Side-chain replacements in a nanobody against a Mumia DUF5063 protein

The starting design is a nanobody (VHH) that sits against helices and neighboring loops of its target, a DUF5063 domain-containing protein from Mumia. Every structure described here, and every gain, loss or tie, is computed rather than measured.

Target sequence: MSETTDDELAAVGNAFAEDVEAVLEGLRSLDGMTDPEEVVAGLLVEVSRALTIGARMAAMPRLVPPDRYEPDIGPDIDLDDVRVRLASVLDGFDTYVEVFDPYDDPAAPAAYRISDDVISLAAALAHGMQHARAGRPIEALWWWQFSFLSSWGGETTSALRALQSVISRDRIVGATPAMSPEEPPPDAL

Starting nanobody: QVQLQESGGGLVQPGGSLTLSCAASGYTSGITAVGWFRQAPGKENEGVAAINLRSGATTYADSVKGRFTISRDNAKDTVYLRMNSLKPEDTAIYYCASMVLDVENYKYTIYWGQGTQVTVSS

Modelled complex:
Amino acid sequence: MSETTDDELAAVGNAFAEDVEAVLEGLRSLDGMTDPEEVVAGLLVEVSRALTIGARMAAMPRLVPPDRYEPDIGPDIDLDDVRVRLASVLDGFDTYVEVFDPYDDPAAPAAYRISDDVISLAAALAHGMQHARAGRPIEALWWWQFSFLSSWGGETTSALRALQSVISRDRIVGATPAMSPEEPPPDAL
Amino acid sequence: QVQLQESGGGLVQPGGSLTLSCAASGYTSGITAVGWFRQAPGKENEGVAAINLRSGATTYADSVKGRFTISRDNAKDTVYLRMNSLKPEDTAIYYCASMVLDVENYKYTIYWGQGTQVTVSS
């Protein structure tokens, strides 16, 4: 088979739309949870699913934008309120340091926030769903591939690394989300 | 809102070089990535290069890898495409596109420039 037809691409786009919707629902289901351990574990699962979707799209040949089309903006999910609640639940872990591009010269660390990364991911996935819901699954597929390669792929990978570090510390050491002041050792008199 | 203006196109001989600019104005703090695309007459759009403005990471189409370089000027809200070793098949209208995230609403929008012509012929 030498080329993928538009019918085949549309079917692929619709199948990916189901996967993207599942990730968005998974992220939505974490909103309102108050246990940081449960939220971190759920986020770890959902960002992993998103990265698997992105990797599968990146393995496809480079898609072209069918037109310079942008759908009418439909009803929005209020993602800023979700971000604020997520940042609150992750207090003590939300900010992390990462070298975002390991191929930079020099590769400089910078500060990032898990809440920002996750909500930017959700916004990018939801934007592609607007294309899919408008009956444009190939445009949705192009958008997810392009935005993964140029934006949320890196941000989500950084968030994955941070989430893994948080859960690893919790499961090995039983750490609290915030640092307690270290008590001074008793003095020898 | 974001407005994009491409410039730097023109006529060049095979083997020559051009540098395209994509100057952004308006809500430029929301731009997360910029891509260059091209369309030759009677052909589909082709992605050429992209840069992540958060990290500086770049990607290229196989057809231009090693010949084209995408970069940014942090101070001027401008993204460049330096094109070396130009070939007749690089002849096209070149468009820049920006991905804009509105941090107050967490909505993405793509803004497209109007395009600049590049013609490679003897």

Residues are numbered sequentially along each chain, without an antibody numbering scheme. From the binder's third complementarity-determining loop, CDR3, Met99, Tyr108 and Ile110 gather around target Trp143, while binder Tyr106 and Lys107 reach an acidic stretch running from target Asp76 to Asp80. CDR2 meets target Phe100, Ser150 and Glu155, and the framework rests against target Pro65 and Arg68. Each variant is made from, and compared with, the best design so far, called the parent.

1. What does Arg54Lys/Tyr108Ile do to the starting design? Predicted binding is weaker. In the parent, Arg54 forms a salt bridge with target Glu155, and binder Tyr108 lies against target Ala123, Ala124, His127 and Trp143. The variant cannot be placed reliably. Since lysine keeps the charge, the cost may come from losing arginine's broad tip, the aromatic ring, or both.

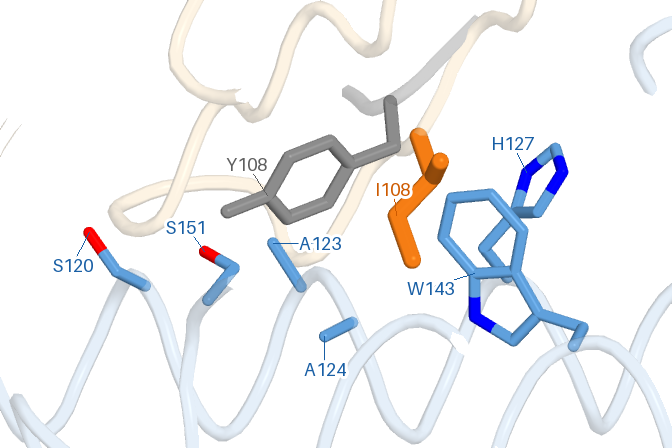
Tyr108Ile overlaid on the parent's pose, with the old side chain gray, the new one orange, and target residues including His127 and Trp143 blue. In every panel, a dashed line is a polar contact in that particular model; some don't hold up in repeat predictions, and the text doesn't count them.

2. How does Arg54Glu/Tyr108Leu fare at the same positions? It is disfavored by the calculation. No dependable structure emerges, but in the parent's arrangement glutamate would face the like charge of target Glu155, and leucine would offer target Trp143 no flat ring.

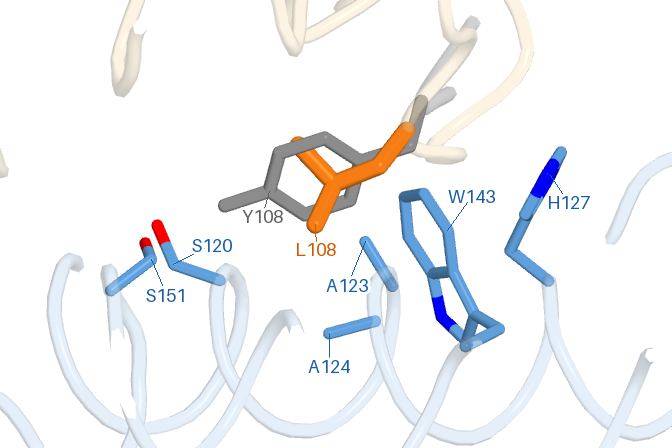
Tyr108Leu overlaid on the parent's pose, near target Ala123, His127 and Trp143.

3. What happens with Tyr106Phe alone? Predicted binding weakens. The parent's tyrosine nestles among target Leu79, Asp80, Arg83 and Ile119 and hydrogen bonds to Arg83. Phenylalanine lacks only the hydroxyl, which suggests that a polar tip is useful on this charged surface, although the variant's own contacts are uncertain.

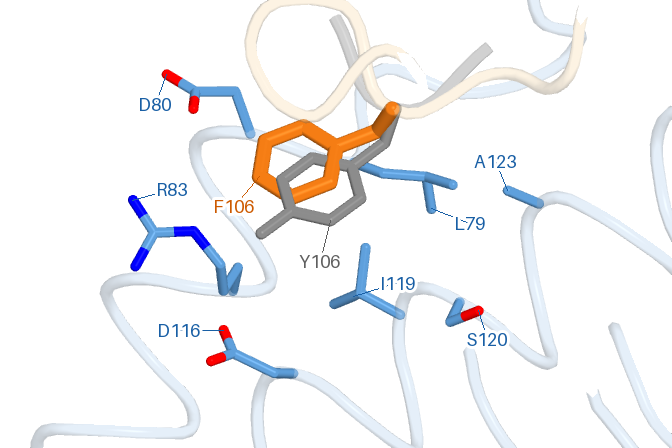
Tyr106Phe beside target Leu79, Asp80, Arg83 and Ile119.

4. Does Leu101Tyr/Tyr108Asp, both in CDR3, help or hurt? The calculation disfavors it. The parent's Leu101 only grazes target Ser120 and Ala123. With no trustworthy model of the variant, two explanations remain open: tyrosine may crowd that spot, or aspartate may pay to bury a charge where the ring of binder Tyr108 sits.

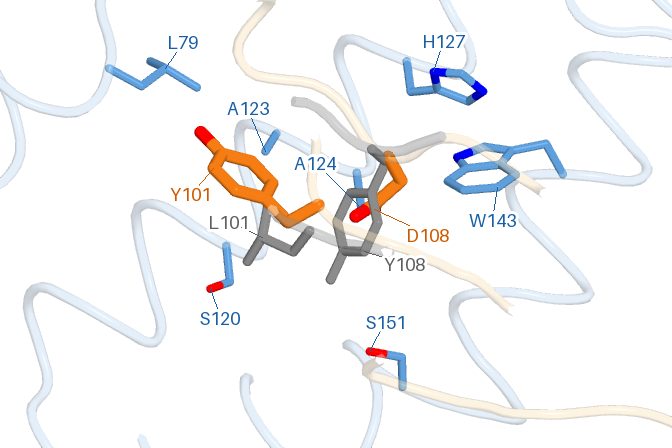
Leu101Tyr/Tyr108Asp overlaid on the parent's pose, near target Ser120, Ala123 and Trp143.

5. Where does Arg54Ile/Tyr108Ile stand? Its predicted binding is weaker than the parent's. Isoleucine at 54 could in principle touch target Phe100 and Tyr112, as arginine does, but it cannot pair with target Glu155. The pose is unresolved, and the ring at 108 is gone too, so neither replacement can be singled out.

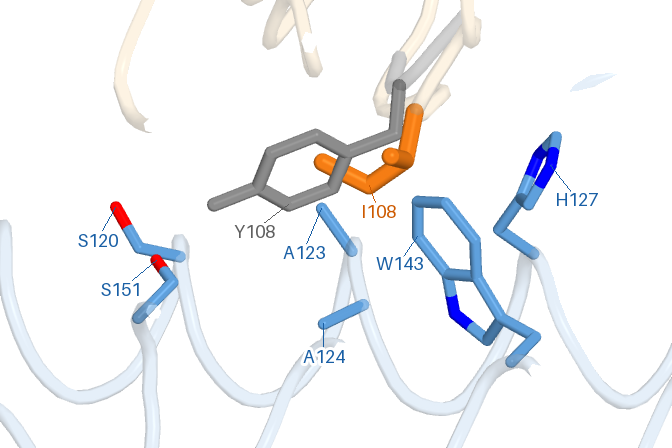
Tyr108Ile overlaid on the parent's pose, near target Ala124, His127 and Trp143.

6. What comes of Lys107Val/Tyr108Phe? Predicted binding is about the same, and the parent stays. Valine gives up lysine's salt bridge with target Asp76, while phenylalanine keeps the ring at 108. The new contacts are uncertain, but the tie suggests that neither this bridge nor the hydroxyl is essential, unless the two replacements offset each other.

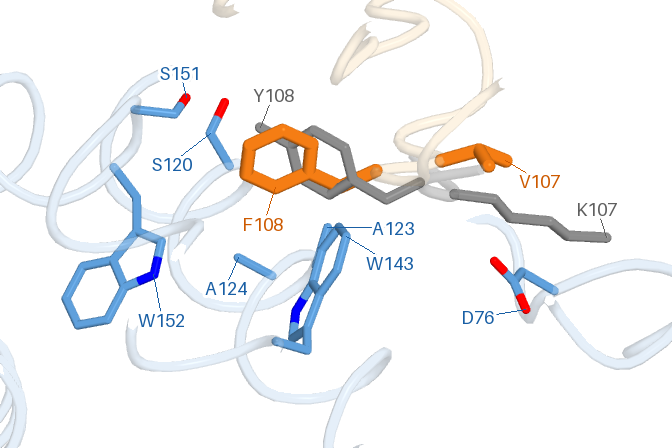
Lys107Val/Tyr108Phe with target Asp76, Ala123 and Trp143.

7. How does the calculation treat Tyr106Thr/Tyr108Asn? It disfavors the pair. The parent's two rings cover a surface stretching from target Leu79 to Trp143. Short polar side chains probably leave much of it uncovered, though there is no reliable model to confirm this.

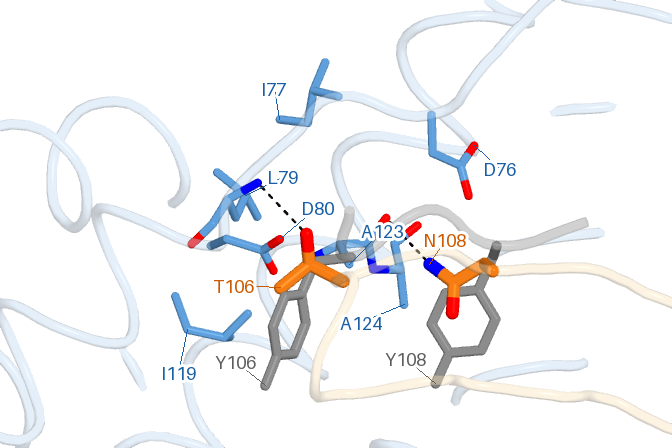
Tyr106Thr/Tyr108Asn with target Leu79, Asp80, Ile119 and Ala123.

8. And Asn52Ile/Lys107Arg, which alters CDR2 and CDR3 together? Weaker binding is predicted. The parent's Asn52 hydrogen bonds to the backbone of target Ser150, which an isoleucine side chain cannot do. Arginine keeps a positive charge for target Asp76, so position 52 is the likelier cause, but the variant's placement is unclear and the effects are not separated.

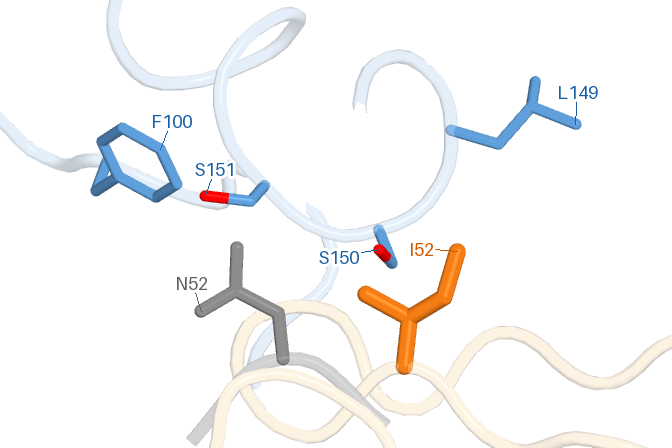
Asn52Ile near target Phe100, Leu149, Ser150 and Ser151.

9. What is the effect of Arg54Ser/Ser55Pro in CDR2? This variant is disfavored by the calculation. The parent's Arg54 pairs with target Glu155, and its Ser55 touches target Phe100 and Asp101. Serine at 54 cannot form the salt bridge, and proline may distort the loop. Without a settled pose, either could be responsible.

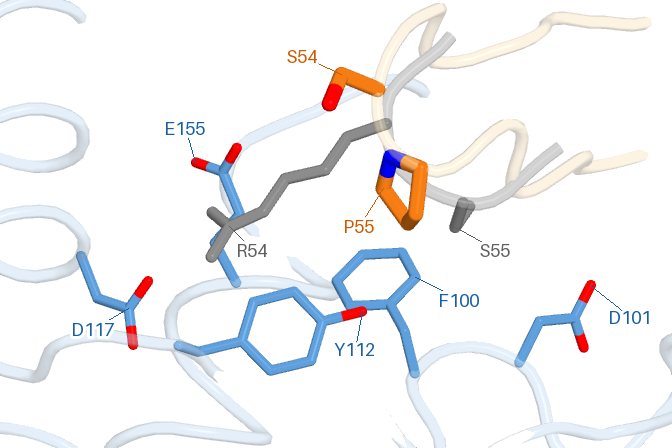
Arg54Ser/Ser55Pro with target Phe100, Asp101, Tyr112 and Glu155.

10. Which way does Tyr106Arg/Ile110Met move the design? Predicted binding is stronger, and this variant becomes the parent. Arg106 loses tyrosine's hydrogen bond to target Arg83 and sits near that like charge, but it stays against target Leu79 and Ile119 and forms salt bridges with Asp80 and Asp116. Binder Met110 keeps isoleucine's contacts with target Trp142 and Trp143 and extends to Glu70 and Phe146. Better charge pairing and a longer, flexible side chain among the rings may both contribute.

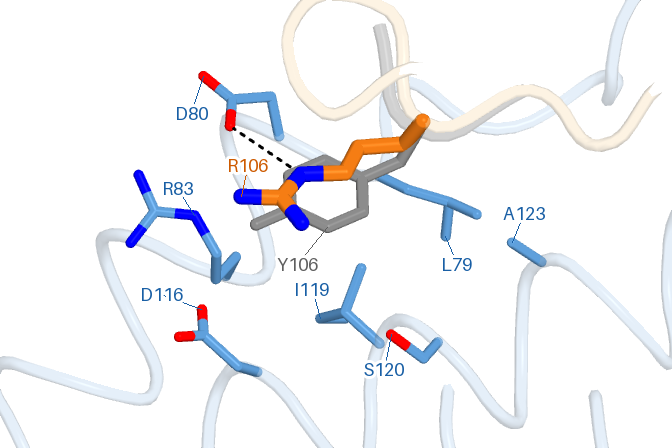
Tyr106Arg among target Leu79, Asp80, Arg83, Asp116 and Ile119.

11. How does this parent respond to Arg106Phe/Tyr108Leu? Predicted binding is far weaker. Phenylalanine cannot keep the salt bridges to target Asp80 and Asp116. Leucine removes a tyrosine that lies against target Trp143 and, in this parent, hydrogen bonds to target Ser151. Both losses are plausible causes, though the variant has no well-defined pose.

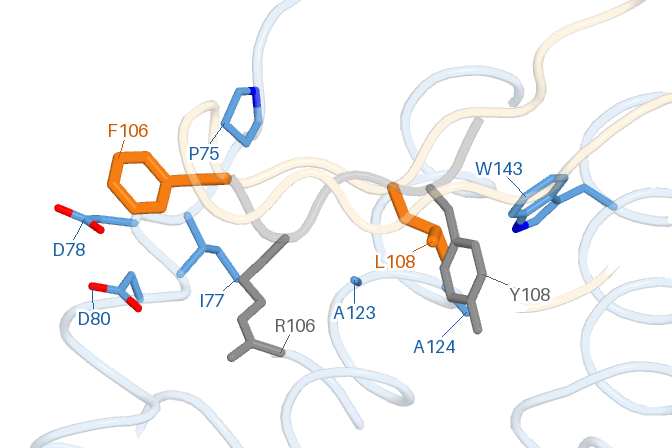
Arg106Phe/Tyr108Leu with target Ile77, Asp80, Ala123 and Trp143.

12. What about Thr32Gln, in CDR1? The calculation disfavors it. Threonine just brushes target Ser150 and Ser151, and glutamine is similarly peripheral, near target Ser151 and Glu155. Elsewhere, binder Met99 gains contact with target Ser151 while binder Lys107 loses target Pro75. These small shifts do not explain the result.

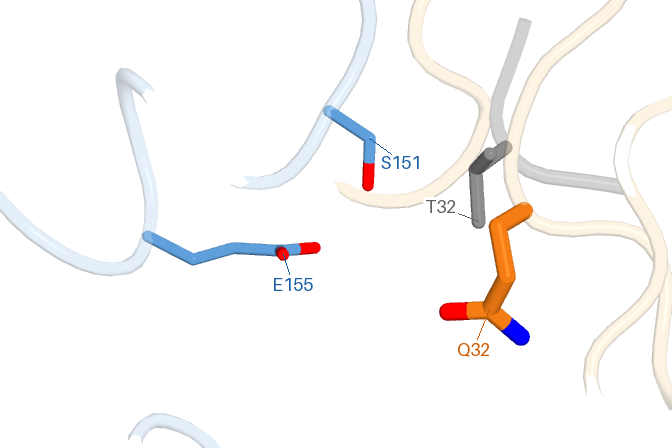
Thr32Gln near target Ser151 and Glu155.

13. Is Met110Trp a gain or a loss? It is strongly disfavored by the calculation. Methionine fits among target Glu70, Trp142, Trp143 and Phe146. The variant cannot be positioned with confidence, but a rigid double ring is probably too bulky for a space already lined with aromatic side chains.

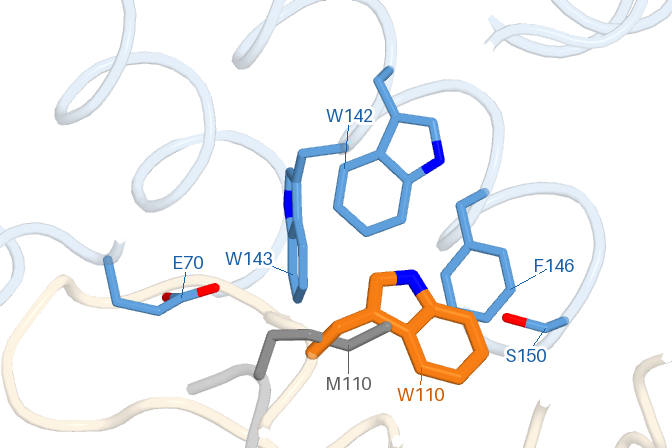
Met110Trp overlaid on the parent's pose, among target Glu70, Trp142, Trp143 and Phe146.

14. What follows from Asn52Ser/Arg54Val? Much weaker binding is predicted. In the parent, these residues provide the hydrogen bond to the backbone of target Ser150 and the salt bridge to target Glu155. Serine may be too short for the first and valine cannot make the second, so CDR2 probably loosens, although its new position is unknown.

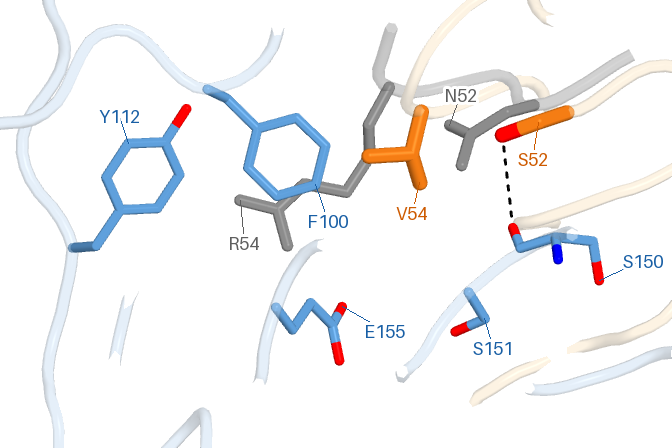
Asn52Ser/Arg54Val with target Phe100, Tyr112, Ser150 and Glu155.

15. How does Ala50His/Thr109Gly compare? It is strongly favored by the calculation and becomes the parent. In CDR2, Ala50 scarcely reaches target Phe146 in the outgoing parent, whereas histidine lies against target Phe146, Leu149 and Ser150. In CDR3, Gly109 touches the target only lightly, as threonine does. The binder also shifts: its Leu101 gains target Ala124, and its Arg106 leaves target Leu79 and Asp80, giving up that salt bridge. Histidine may fill a gap and glycine may let the loop settle, but neither is tested alone.

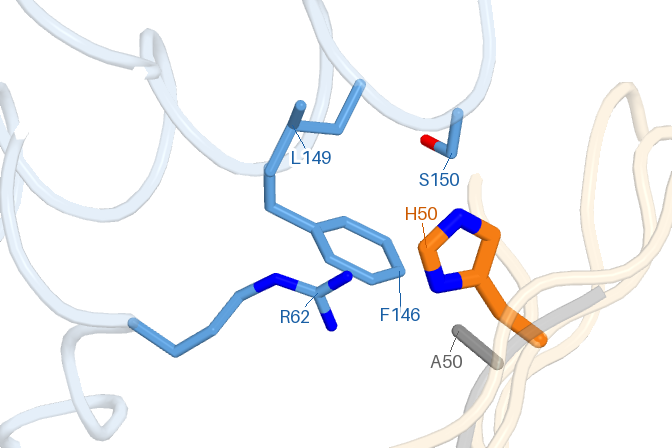
Ala50His with target Arg62, Phe146, Leu149 and Ser150.

16. What does Arg106Trp/Met110Leu do in this setting? Predicted binding is far weaker. The parent's Arg106 now hydrogen bonds to the backbone of target Asp76 and touches Asp78. Tryptophan instead settles among target Leu79, Asp80, Arg83, Ile119 and Ser120, with a hydrogen bond to Asp80. Binder Leu110 keeps target Trp142 but loses Trp143, Phe146 and a backbone hydrogen bond to Glu70. Binder Tyr108 gains contacts while its neighbors Leu101 and Val103 lose some. The losses around the target's aromatic cluster may outweigh what the new ring adds.

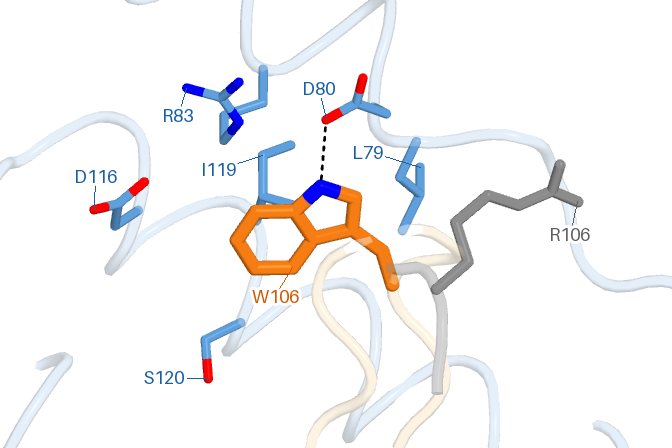
Arg106Trp, with the parent overlaid on the new pose, among target Leu79, Asp80, Arg83 and Ile119.

17. Does Leu101Ile, which only moves a branch point, make a difference? Predicted binding is stronger, and the replacement is kept. Leucine touches target Ala123, Ala124 and Trp143, while isoleucine keeps Trp143 and trades the alanines for Ser120. Binder Asn45 also gains a hydrogen bond to target Arg68, and binder Tyr111 meets target Glu70. Branching nearer the backbone may adjust how CDR3 sits, so part of the benefit could be indirect.

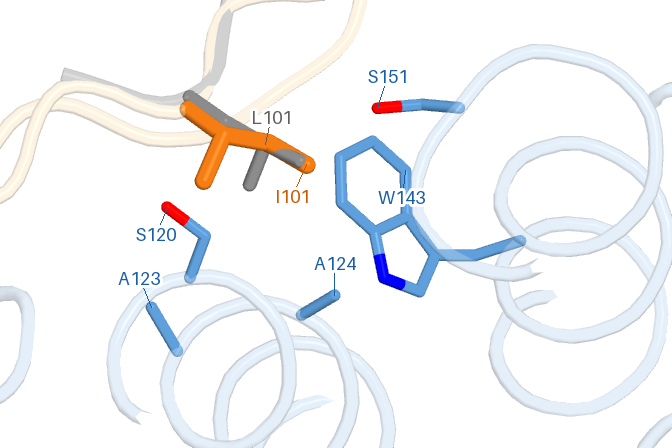
Leu101Ile with target Ser120, Ala123, Ala124 and Trp143.

The best design overall carries Ala50His/Leu101Ile/Tyr106Arg/Thr109Gly/Ile110Met. Its interface is modelled with confidence, and its predicted binding is far stronger than that of the start.

Final nanobody: QVQLQESGGGLVQPGGSLTLSCAASGYTSGITAVGWFRQAPGKENEGVAHINLRSGATTYADSVKGRFTISRDNAKDTVYLRMNSLKPEDTAIYYCASMVIDVENRKYGMYWGQGTQVTVSS

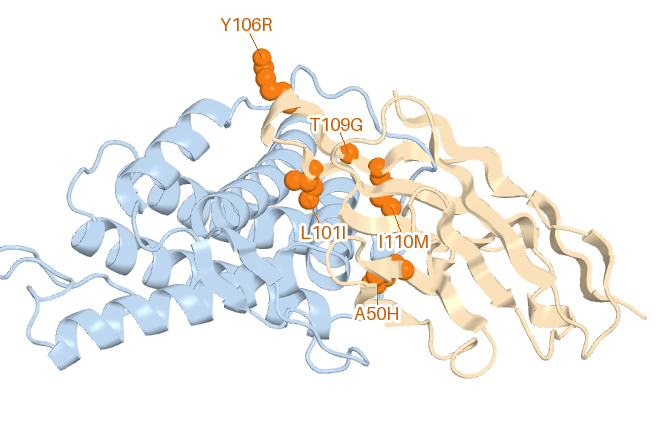
The whole final complex, with the target pale blue, the binder pale orange, and side chains that differ from the start as orange spheres.

Against this target, the predictions favor a close fit around its aromatic cluster of Trp142, Trp143 and Phe146. Binder Phe37, Met99, Ile101 and Met110 supply nonpolar surface there, and His50 adds both packing and a hydrogen bond to the backbone of target Leu149. Only Ile101 is shown to help by itself, since His50 is favored together with Gly109, and Met110 together with Arg106.

Around that core, the favored designs keep polar anchors in CDR2: Asn52 for the backbone of target Ser150, and Arg54 for target Glu155 and, in the final model, Asp117. In CDR3 they have a long, polar-tipped side chain at 106 and an aromatic ring at 108, while the framework covers target Pro65 and Arg68. The evidence for binder positions 52, 54 and 108 comes entirely from paired replacements.

The predictions argue against giving up the CDR2 anchors, putting a nonaromatic residue at 108 or phenylalanine at 106, lengthening Thr32 to glutamine, placing tryptophan at 110, or combining tryptophan at 106 with leucine at 110.